# Fitting a nanobody to an anti-sigma factor antagonist

An aspartate sits on a helix of our target, an anti-sigma factor antagonist from Bacteroidota, placing a negative charge right beside a patch of aromatic and aliphatic side chains. The binder facing it is a 113-residue nanobody.

Target sequence: MDVEKENFSDVMVLTLVAKDANLSRSDIFKEYVFEEIESGESNIVISFENVEYLDSSFLGALVAILKKLTPIGGKLVLVELNNDIQNLFELTRLDKIFIIRNSVDSAYIEFKK

Starting nanobody: DVQLQASGGGSVQAGGSLRLSCVASQNIFANSDVGWYRQVPGSQRERVALIVEDETFYAGSVEGRFTISRDNAKNSIYLQMNNLKPEDSAVYYCRATNSNTYWGQGTQVTVSS

In silico complex, binder last:
């Protein structure tokens, strides 16, 4: 369990603790988030402040989470991506699919729209 | 270098009120996301109240009891804390975020039952 959880203003913030977001962690993380969504969470922020590297399996997990949230009117905001990860999202055009903000604090405005 | 000075803490009986103040050494609050956080020893720092793009956000545990405000003329932010509970006892920190993040040194709030 490499995730720190905070609830604030009806938003669940998940901070990834590990430096590497890789295949061995992607399914466990996705299942954890799916359980939270099924228990009623629909407004989710994921912080990458500690993450230096991520791979395609973790990108797949993020897409799956977004797909699970969309039908229930939920929102997913990603924050604190380092430059390399930001560039990866831009190169793959995932920046067009995900809502990305600079910080956890700034992400809250997305849930008032 | 910008410094944030938090004050207004103290000891109070449950049900009482306190008003925290945070003064910045330079005029930064008008163009920043601002907030109050709190921490008890052994726990991670948690969000209490935020102002982002002139919208306010509160932790569920304090909503209706606490009010965050900003006075740009005085280069200050405040936290009015009403109906205090022992669970509100903590060190309270102010924060401002623009291209940089600035923290105050903290002010102790102790609520006795």

That aspartate is Asp105, and the patch comprises the target's Phe8, on a strand, and Tyr108 and Ile109, on the helix. The nanobody meets the charge with Tyr37, Arg47 and Arg95, and covers the patch with its CDR2 region. Numbering runs sequentially along each chain and follows no antibody scheme.

All structures and binding effects here are computed, so experiments might tell a different story. Each mutant is compared with the parent sequence, meaning the best design up to that point.

## 1. Leu50→Ile + Phe57→Ala

Both edits fall in CDR2. Leu50 rests against the target's Phe8, Asp105 and Tyr108, while Phe57 spans Phe8, Ser9, Tyr108, Ile109 and Lys112. The mutant is predicted to bind worse.

Ile50 keeps the leucine's partners, but Ala57 reaches only Phe8. Nearby, the binder's Val52 gains contact with Asp105 and Ile109, and its Glu53 loses a salt bridge to Arg101. The missing ring is a plausible cause, though the two edits cannot be separated.

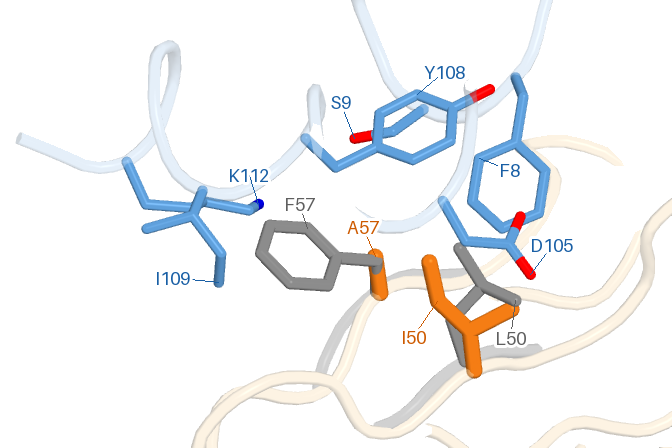
Leu50→Ile + Phe57→Ala, with old side chains in gray, new ones in orange, and target residues including Phe8, Asp105 and Tyr108 in blue. Throughout, dashed lines are the polar contacts of just the one model drawn; the text counts only contacts that most of the models share.

## 2. Glu53→Trp

Glu53, in CDR2, forms a salt bridge with the target's Arg101 and leans on Ile109. With tryptophan here, predicted affinity falls.

Trp53 only grazes Ile109, and the salt bridge is gone. A new contact between the binder's Glu55 and the target's Lys112 apparently cannot make up for the lost charge pair.

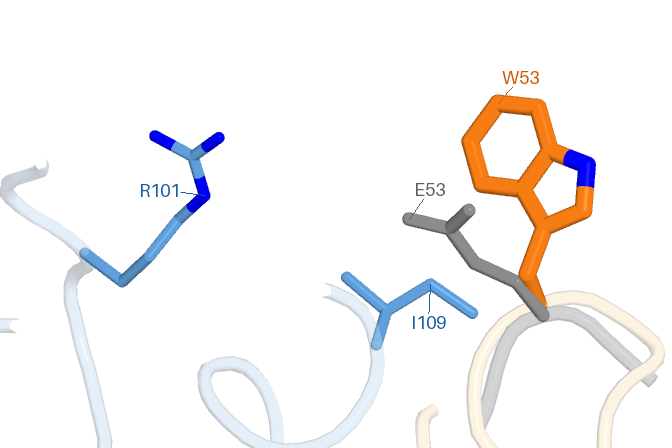
Glu53→Trp beside the target's Arg101 and Ile109.

## 3. Ser99→Gly + Asn100→Arg

Neither of these CDR3 residues has a lasting contact with the target. The mutant scores about level with the parent sequence, which stays in place.

Gly99 and Arg100 find no steady partner either, which probably explains why the added flexibility and charge make so little difference.

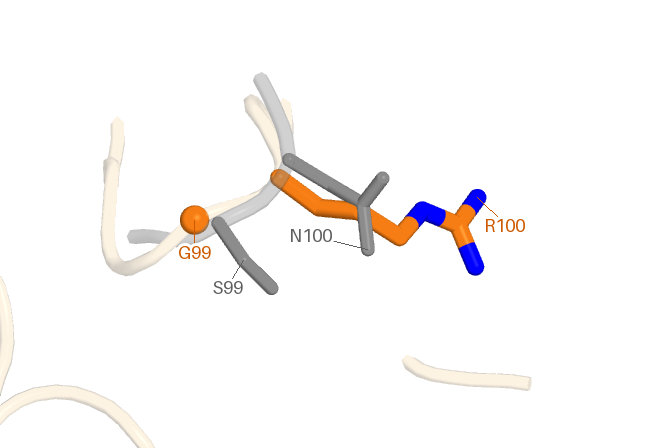
Ser99→Gly + Asn100→Arg, with no target residue near enough to draw.

## 4. Phe57→Met

A flexible, nonpolar chain replaces the binder's ring that lies across Phe8, Ser9, Tyr108, Ile109 and Lys112. This edit is predicted to weaken binding.

Met57 holds on to Phe8, Tyr108 and Lys112 but lets go of Ser9 and Ile109. The backbone hydrogen bond from the binder's Tyr58 to the target's Ser9 also disappears, suggesting that the ring helps position its neighbor.

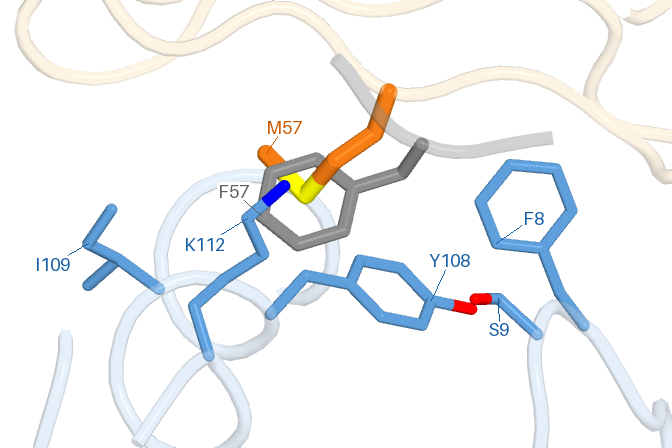
Phe57→Met among the target's Phe8, Ser9, Tyr108, Ile109 and Lys112.

## 5. Leu50→Trp

The binder's Leu50 is tucked against the target's Phe8, Asp105 and Tyr108. The tryptophan mutant scores far below the parent sequence.

No reliable binding arrangement emerges, so there are no new contacts to interpret. Most likely the indole is too bulky for a space that leucine already fills.

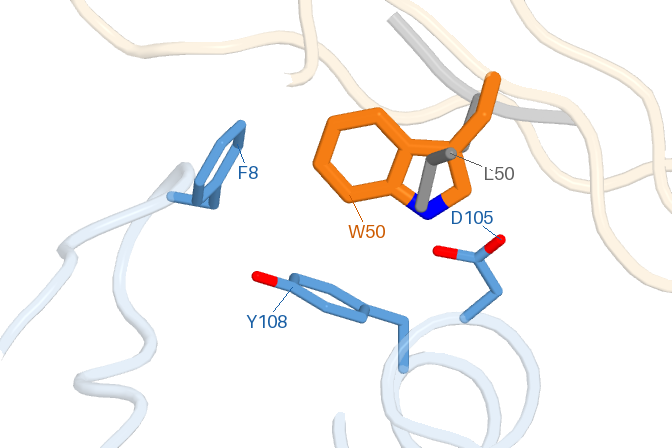
Leu50→Trp with the target's Phe8, Asp105 and Tyr108.

## 6. Phe57→Ile

Here a branched hydrocarbon takes over from the CDR2 ring that bridges the target's Phe8 and its helix. Predicted affinity falls.

Like methionine, Ile57 touches Phe8, Tyr108 and Lys112, misses Ser9 and Ile109, and comes with the loss of Tyr58's backbone bond to Ser9. Being hydrophobic seems insufficient without the ring's broad, flat shape.

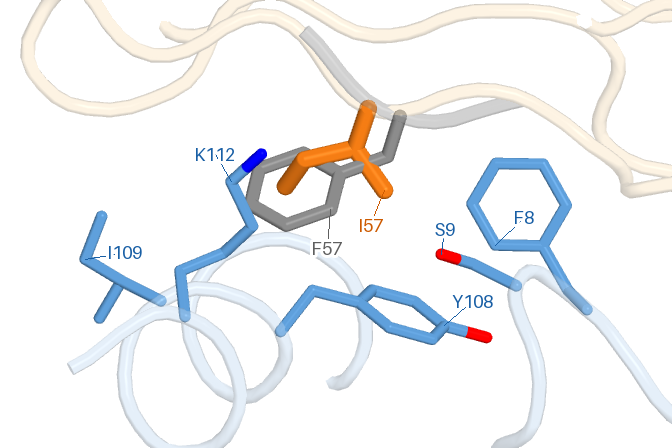
Phe57→Ile facing the target's Phe8, Ser9, Tyr108, Ile109 and Lys112.

## 7. Thr56→Pro + Phe57→Met

In CDR2, Thr56 just brushes the target's Lys112, while Phe57 covers the patch around Phe8 and Tyr108. Together the edits are predicted to weaken binding.

Pro56 stays at the margin, and Met57 makes the same contacts as it does alone. This time Tyr58's backbone bond survives, so reduced packing at position 57 looks like the more consistent explanation.

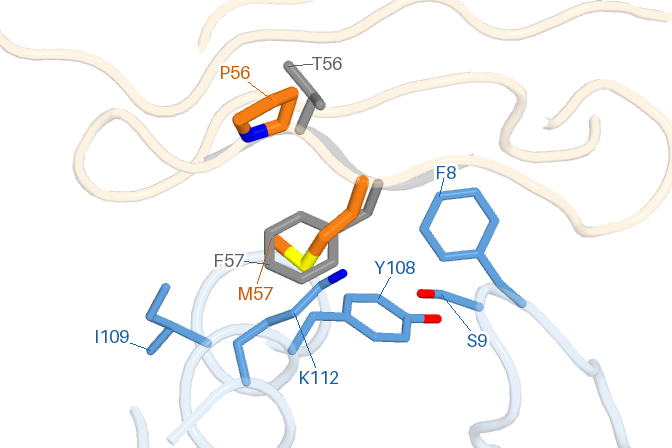
Thr56→Pro + Phe57→Met near the target's Phe8, Tyr108 and Lys112.

## 8. Arg95→Lys

Arg95, in CDR3, forms a salt bridge with the target's Asp105. Lysine is predicted to strengthen binding, and this mutant becomes the parent sequence.

Lys95 makes the same salt bridge, so the contacts do not explain the gain. Its smaller charged tip may fit more easily around an aspartate already shared with the binder's Tyr37 and Arg47.

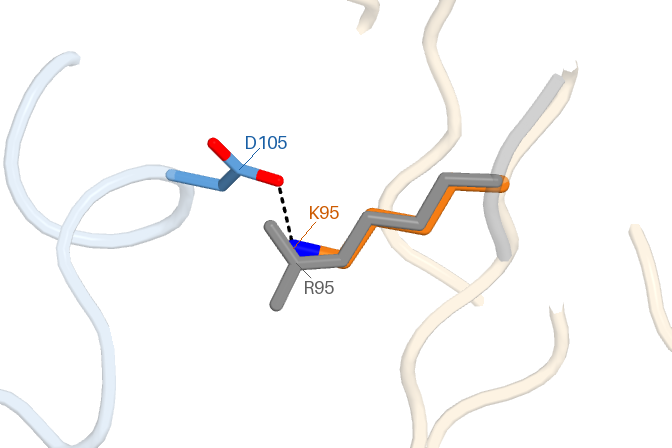
Arg95→Lys next to the target's Asp105.

## 9. Phe57→Thr

Small, polar threonine replaces the binder's ring over Phe8, Ser9, Tyr108, Ile109 and Lys112. The result is predicted to bind much worse.

Thr57 touches Phe8 and hydrogen-bonds to Lys112, but no longer reaches the rest. That bond is probably poor compensation for uncovering so much nonpolar surface.

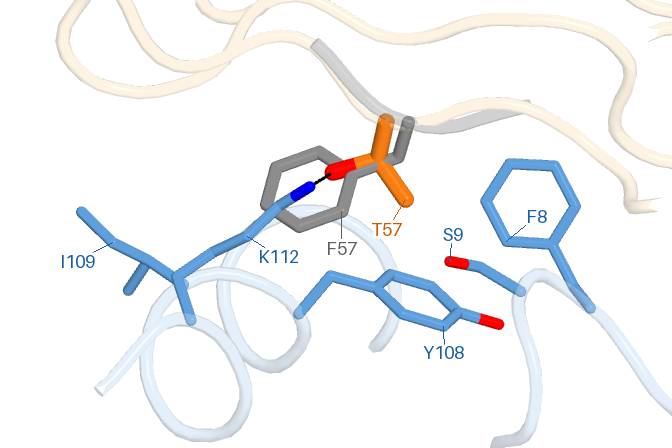
Phe57→Thr with the target's Phe8, Ser9, Tyr108, Ile109 and Lys112.

## 10. Tyr58→Pro

In the current parent sequence, CDR2's Tyr58 has only faint contact with the target's Phe8 and Ser9. Predicted affinity falls sharply with proline.

Pro58 has the same faint contacts, so they offer no explanation. The backbone may be responsible: proline lacks an amide hydrogen and restricts the chain, at a position that pairs with Ser9's backbone in the starting design.

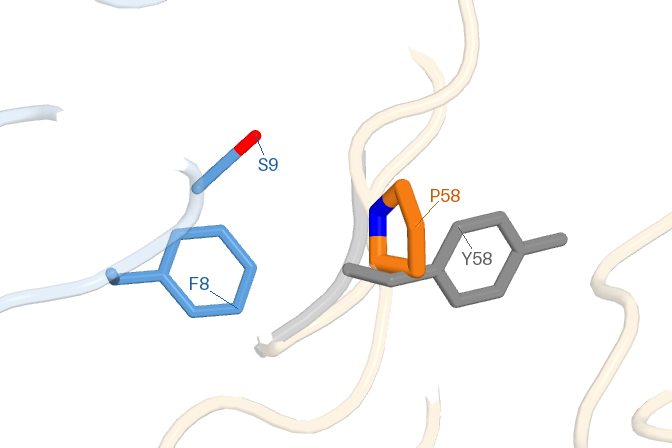
Tyr58→Pro beside the target's Phe8 and Ser9.

## 11. Tyr58→Phe

This edit removes the hydroxyl from the same binder tyrosine, which skims Phe8 and Ser9. Predicted binding is essentially unchanged, and the parent sequence keeps tyrosine.

Phe58 makes the backbone hydrogen bond to the target's Ser9. The hydroxyl appears dispensable, consistent with a position where the main chain matters most.

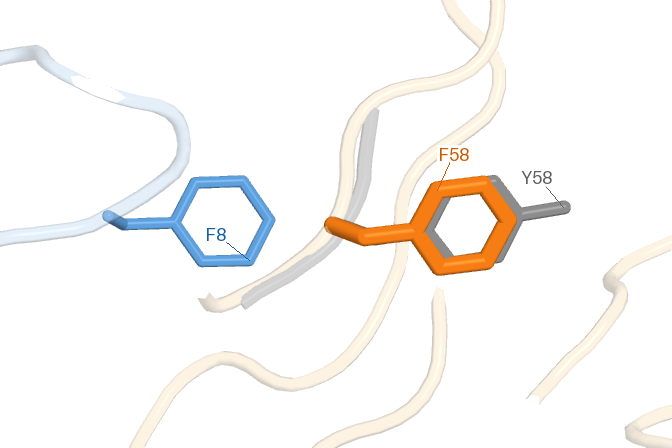
Tyr58→Phe near the target's Phe8.

## 12. Thr56→Gln

The binder's Thr56 lies at the fringe of the interface, lightly touching the target's Lys112. Glutamine scores about the same and is not adopted.

Despite its greater length, Gln56 makes no firmer contact with Lys112. This side chain probably contributes little to the interface.

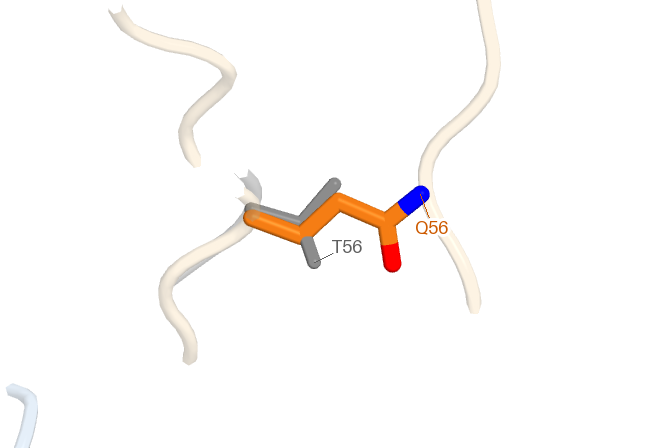
Thr56→Gln, with no target residue within drawing range.

## 13. Asp33→Glu

Asp33, in CDR1, scarcely reaches the target's Ser106. Lengthening it by one carbon leaves predicted affinity about where it was, so the parent sequence stands.

Glu33 does settle against Ser106, but contact with such a small polar residue seems to be worth little.

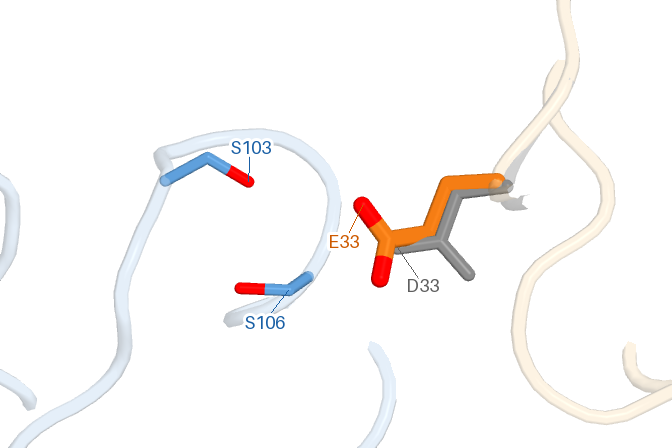
Asp33→Glu alongside the target's Ser103 and Ser106.

## 14. Thr97→Glu

Thr97 sits in CDR3 with no stable partner on the target. With glutamate, predicted affinity rises, and the edit joins Lys95 in the parent sequence.

Glu97 hydrogen-bonds to the target's Ser103, just before the helix begins. It also comes close to the negative charge of Asp105. The new bond apparently outweighs that repulsion, perhaps because the binder's Arg47 and Lys95 offset the aspartate's charge.

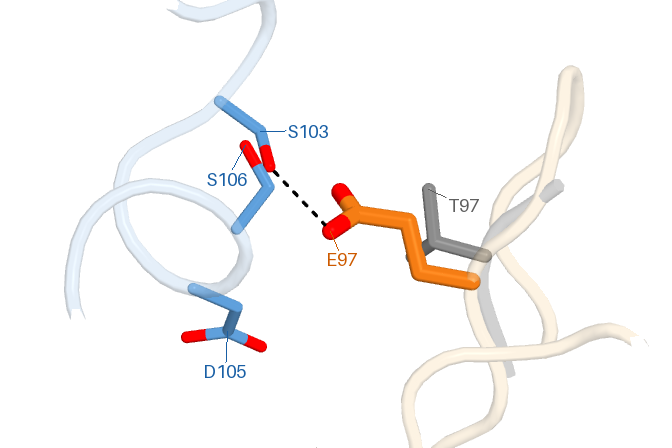
Thr97→Glu with the target's Ser103, Asp105 and Ser106.

## 15. Asp33→Asn + Ala59→Leu

CDR1's Asp33 is in marginal contact with the target's Ser106, and CDR2's Ala59 rests on Phe8. This mutant scores above the parent sequence, and both edits are carried forward.

Asn33 grazes Asp105 and Ser106, Leu59 stays on Phe8, and the binder's Phe57 loses touch with Ile109. Leucine may cover Phe8 more fully, or asparagine may relieve repulsion near Asp105. Neither edit is tested alone, so the credit cannot be assigned.

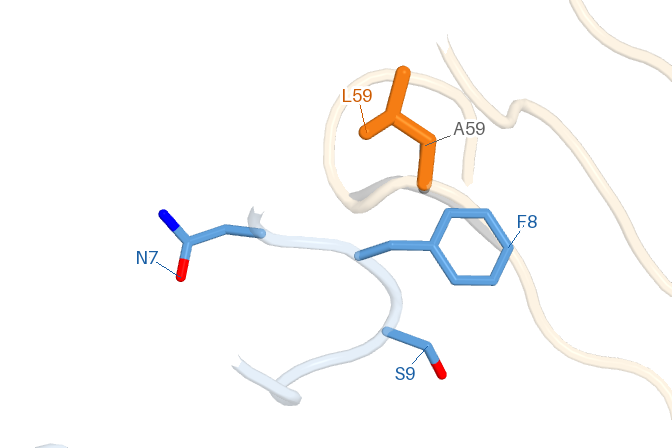
Ala59→Leu near the target's Asn7, Phe8 and Ser9.

## 16. Glu97→Leu

The binder's Glu97 hydrogen-bonds to Ser103 while sitting near the like-charged Asp105. The leucine mutant is predicted to bind worse, so glutamate stays.

Leu97 lies against Asp105, and the binder's Phe57 regains Ile109, but the bond to Ser103 is lost. This supports the idea that the polar contact is worth more than the repulsion costs.

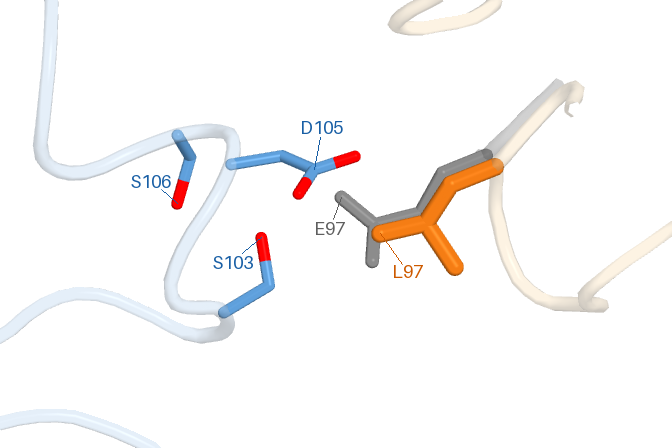
Glu97→Leu facing the target's Ser103, Asp105 and Ser106.

## 17. Phe57→Glu

The binder's Phe57 now contacts Phe8, Ser9, Tyr108 and the positively charged Lys112. Glutamate is predicted to weaken binding greatly.

Glu57 still touches Phe8, hydrogen-bonds to Ser9 and forms a salt bridge with Lys112, but leaves Tyr108. The binder's Arg47 picks up Tyr108, and its Thr56 gains a backbone hydrogen bond to Lys112. These additions probably cannot repay the cost of removing the ring and placing a charge against a nonpolar patch.

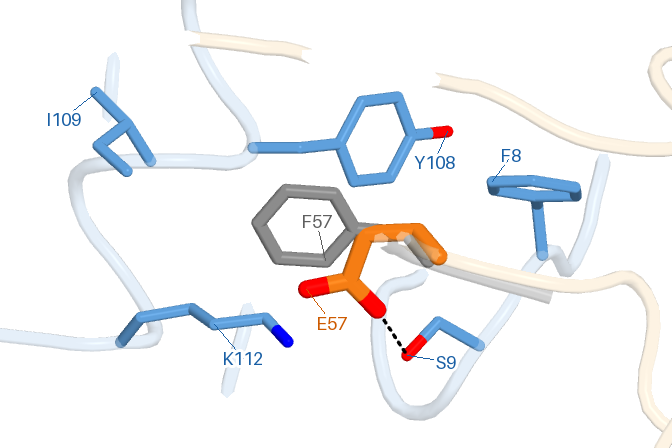
Phe57→Glu among the target's Phe8, Ser9, Tyr108, Ile109 and Lys112.

## The resulting design and what the target wants

The best design is mutant 15, which carries Asp33→Asn + Ala59→Leu + Arg95→Lys + Thr97→Glu. It is predicted to bind far better than the starting nanobody, and its interface is modelled with confidence.

Final nanobody: DVQLQASGGGSVQAGGSLRLSCVASQNIFANSNVGWYRQVPGSQRERVALIVEDETFYLGSVEGRFTISRDNAKNSIYLQMNNLKPEDSAVYYCKAENSNTYWGQGTQVTVSS

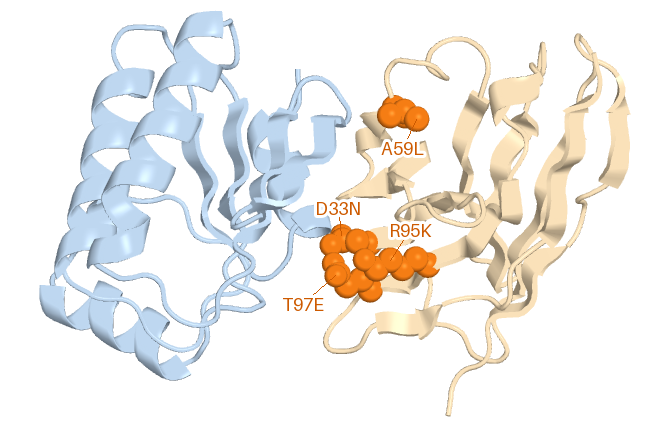
The whole final complex, with the target in pale blue, the binder in pale orange, and side chains that differ from the start as orange spheres.

Over the target's Phe8 and Tyr108, the predictions favor a closely fitted nonpolar surface. Phenylalanine at binder position 57 outperforms every replacement tried, and position 50 suits a medium-sized side chain such as leucine. Leucine at 59 and neutral asparagine at 33 are favored as a pair. Position 58 accepts tyrosine or phenylalanine, both of which allow backbone pairing with Ser9.

Around the target's Asp105, the predictions favor a polar network. The binder's Tyr37 and Arg47 engage the aspartate in both the starting and final designs, though neither is varied. Lysine is preferred to arginine at 95, while glutamates at 97 and 53 reach the target's Ser103 and Arg101, respectively.

The edits to avoid most, by predicted binding, are tryptophan at 50, proline at 58 and a polar or charged residue at 57, even one that adds hydrogen bonds. Trading either Glu53 or Glu97 for a hydrophobic side chain is also disfavored.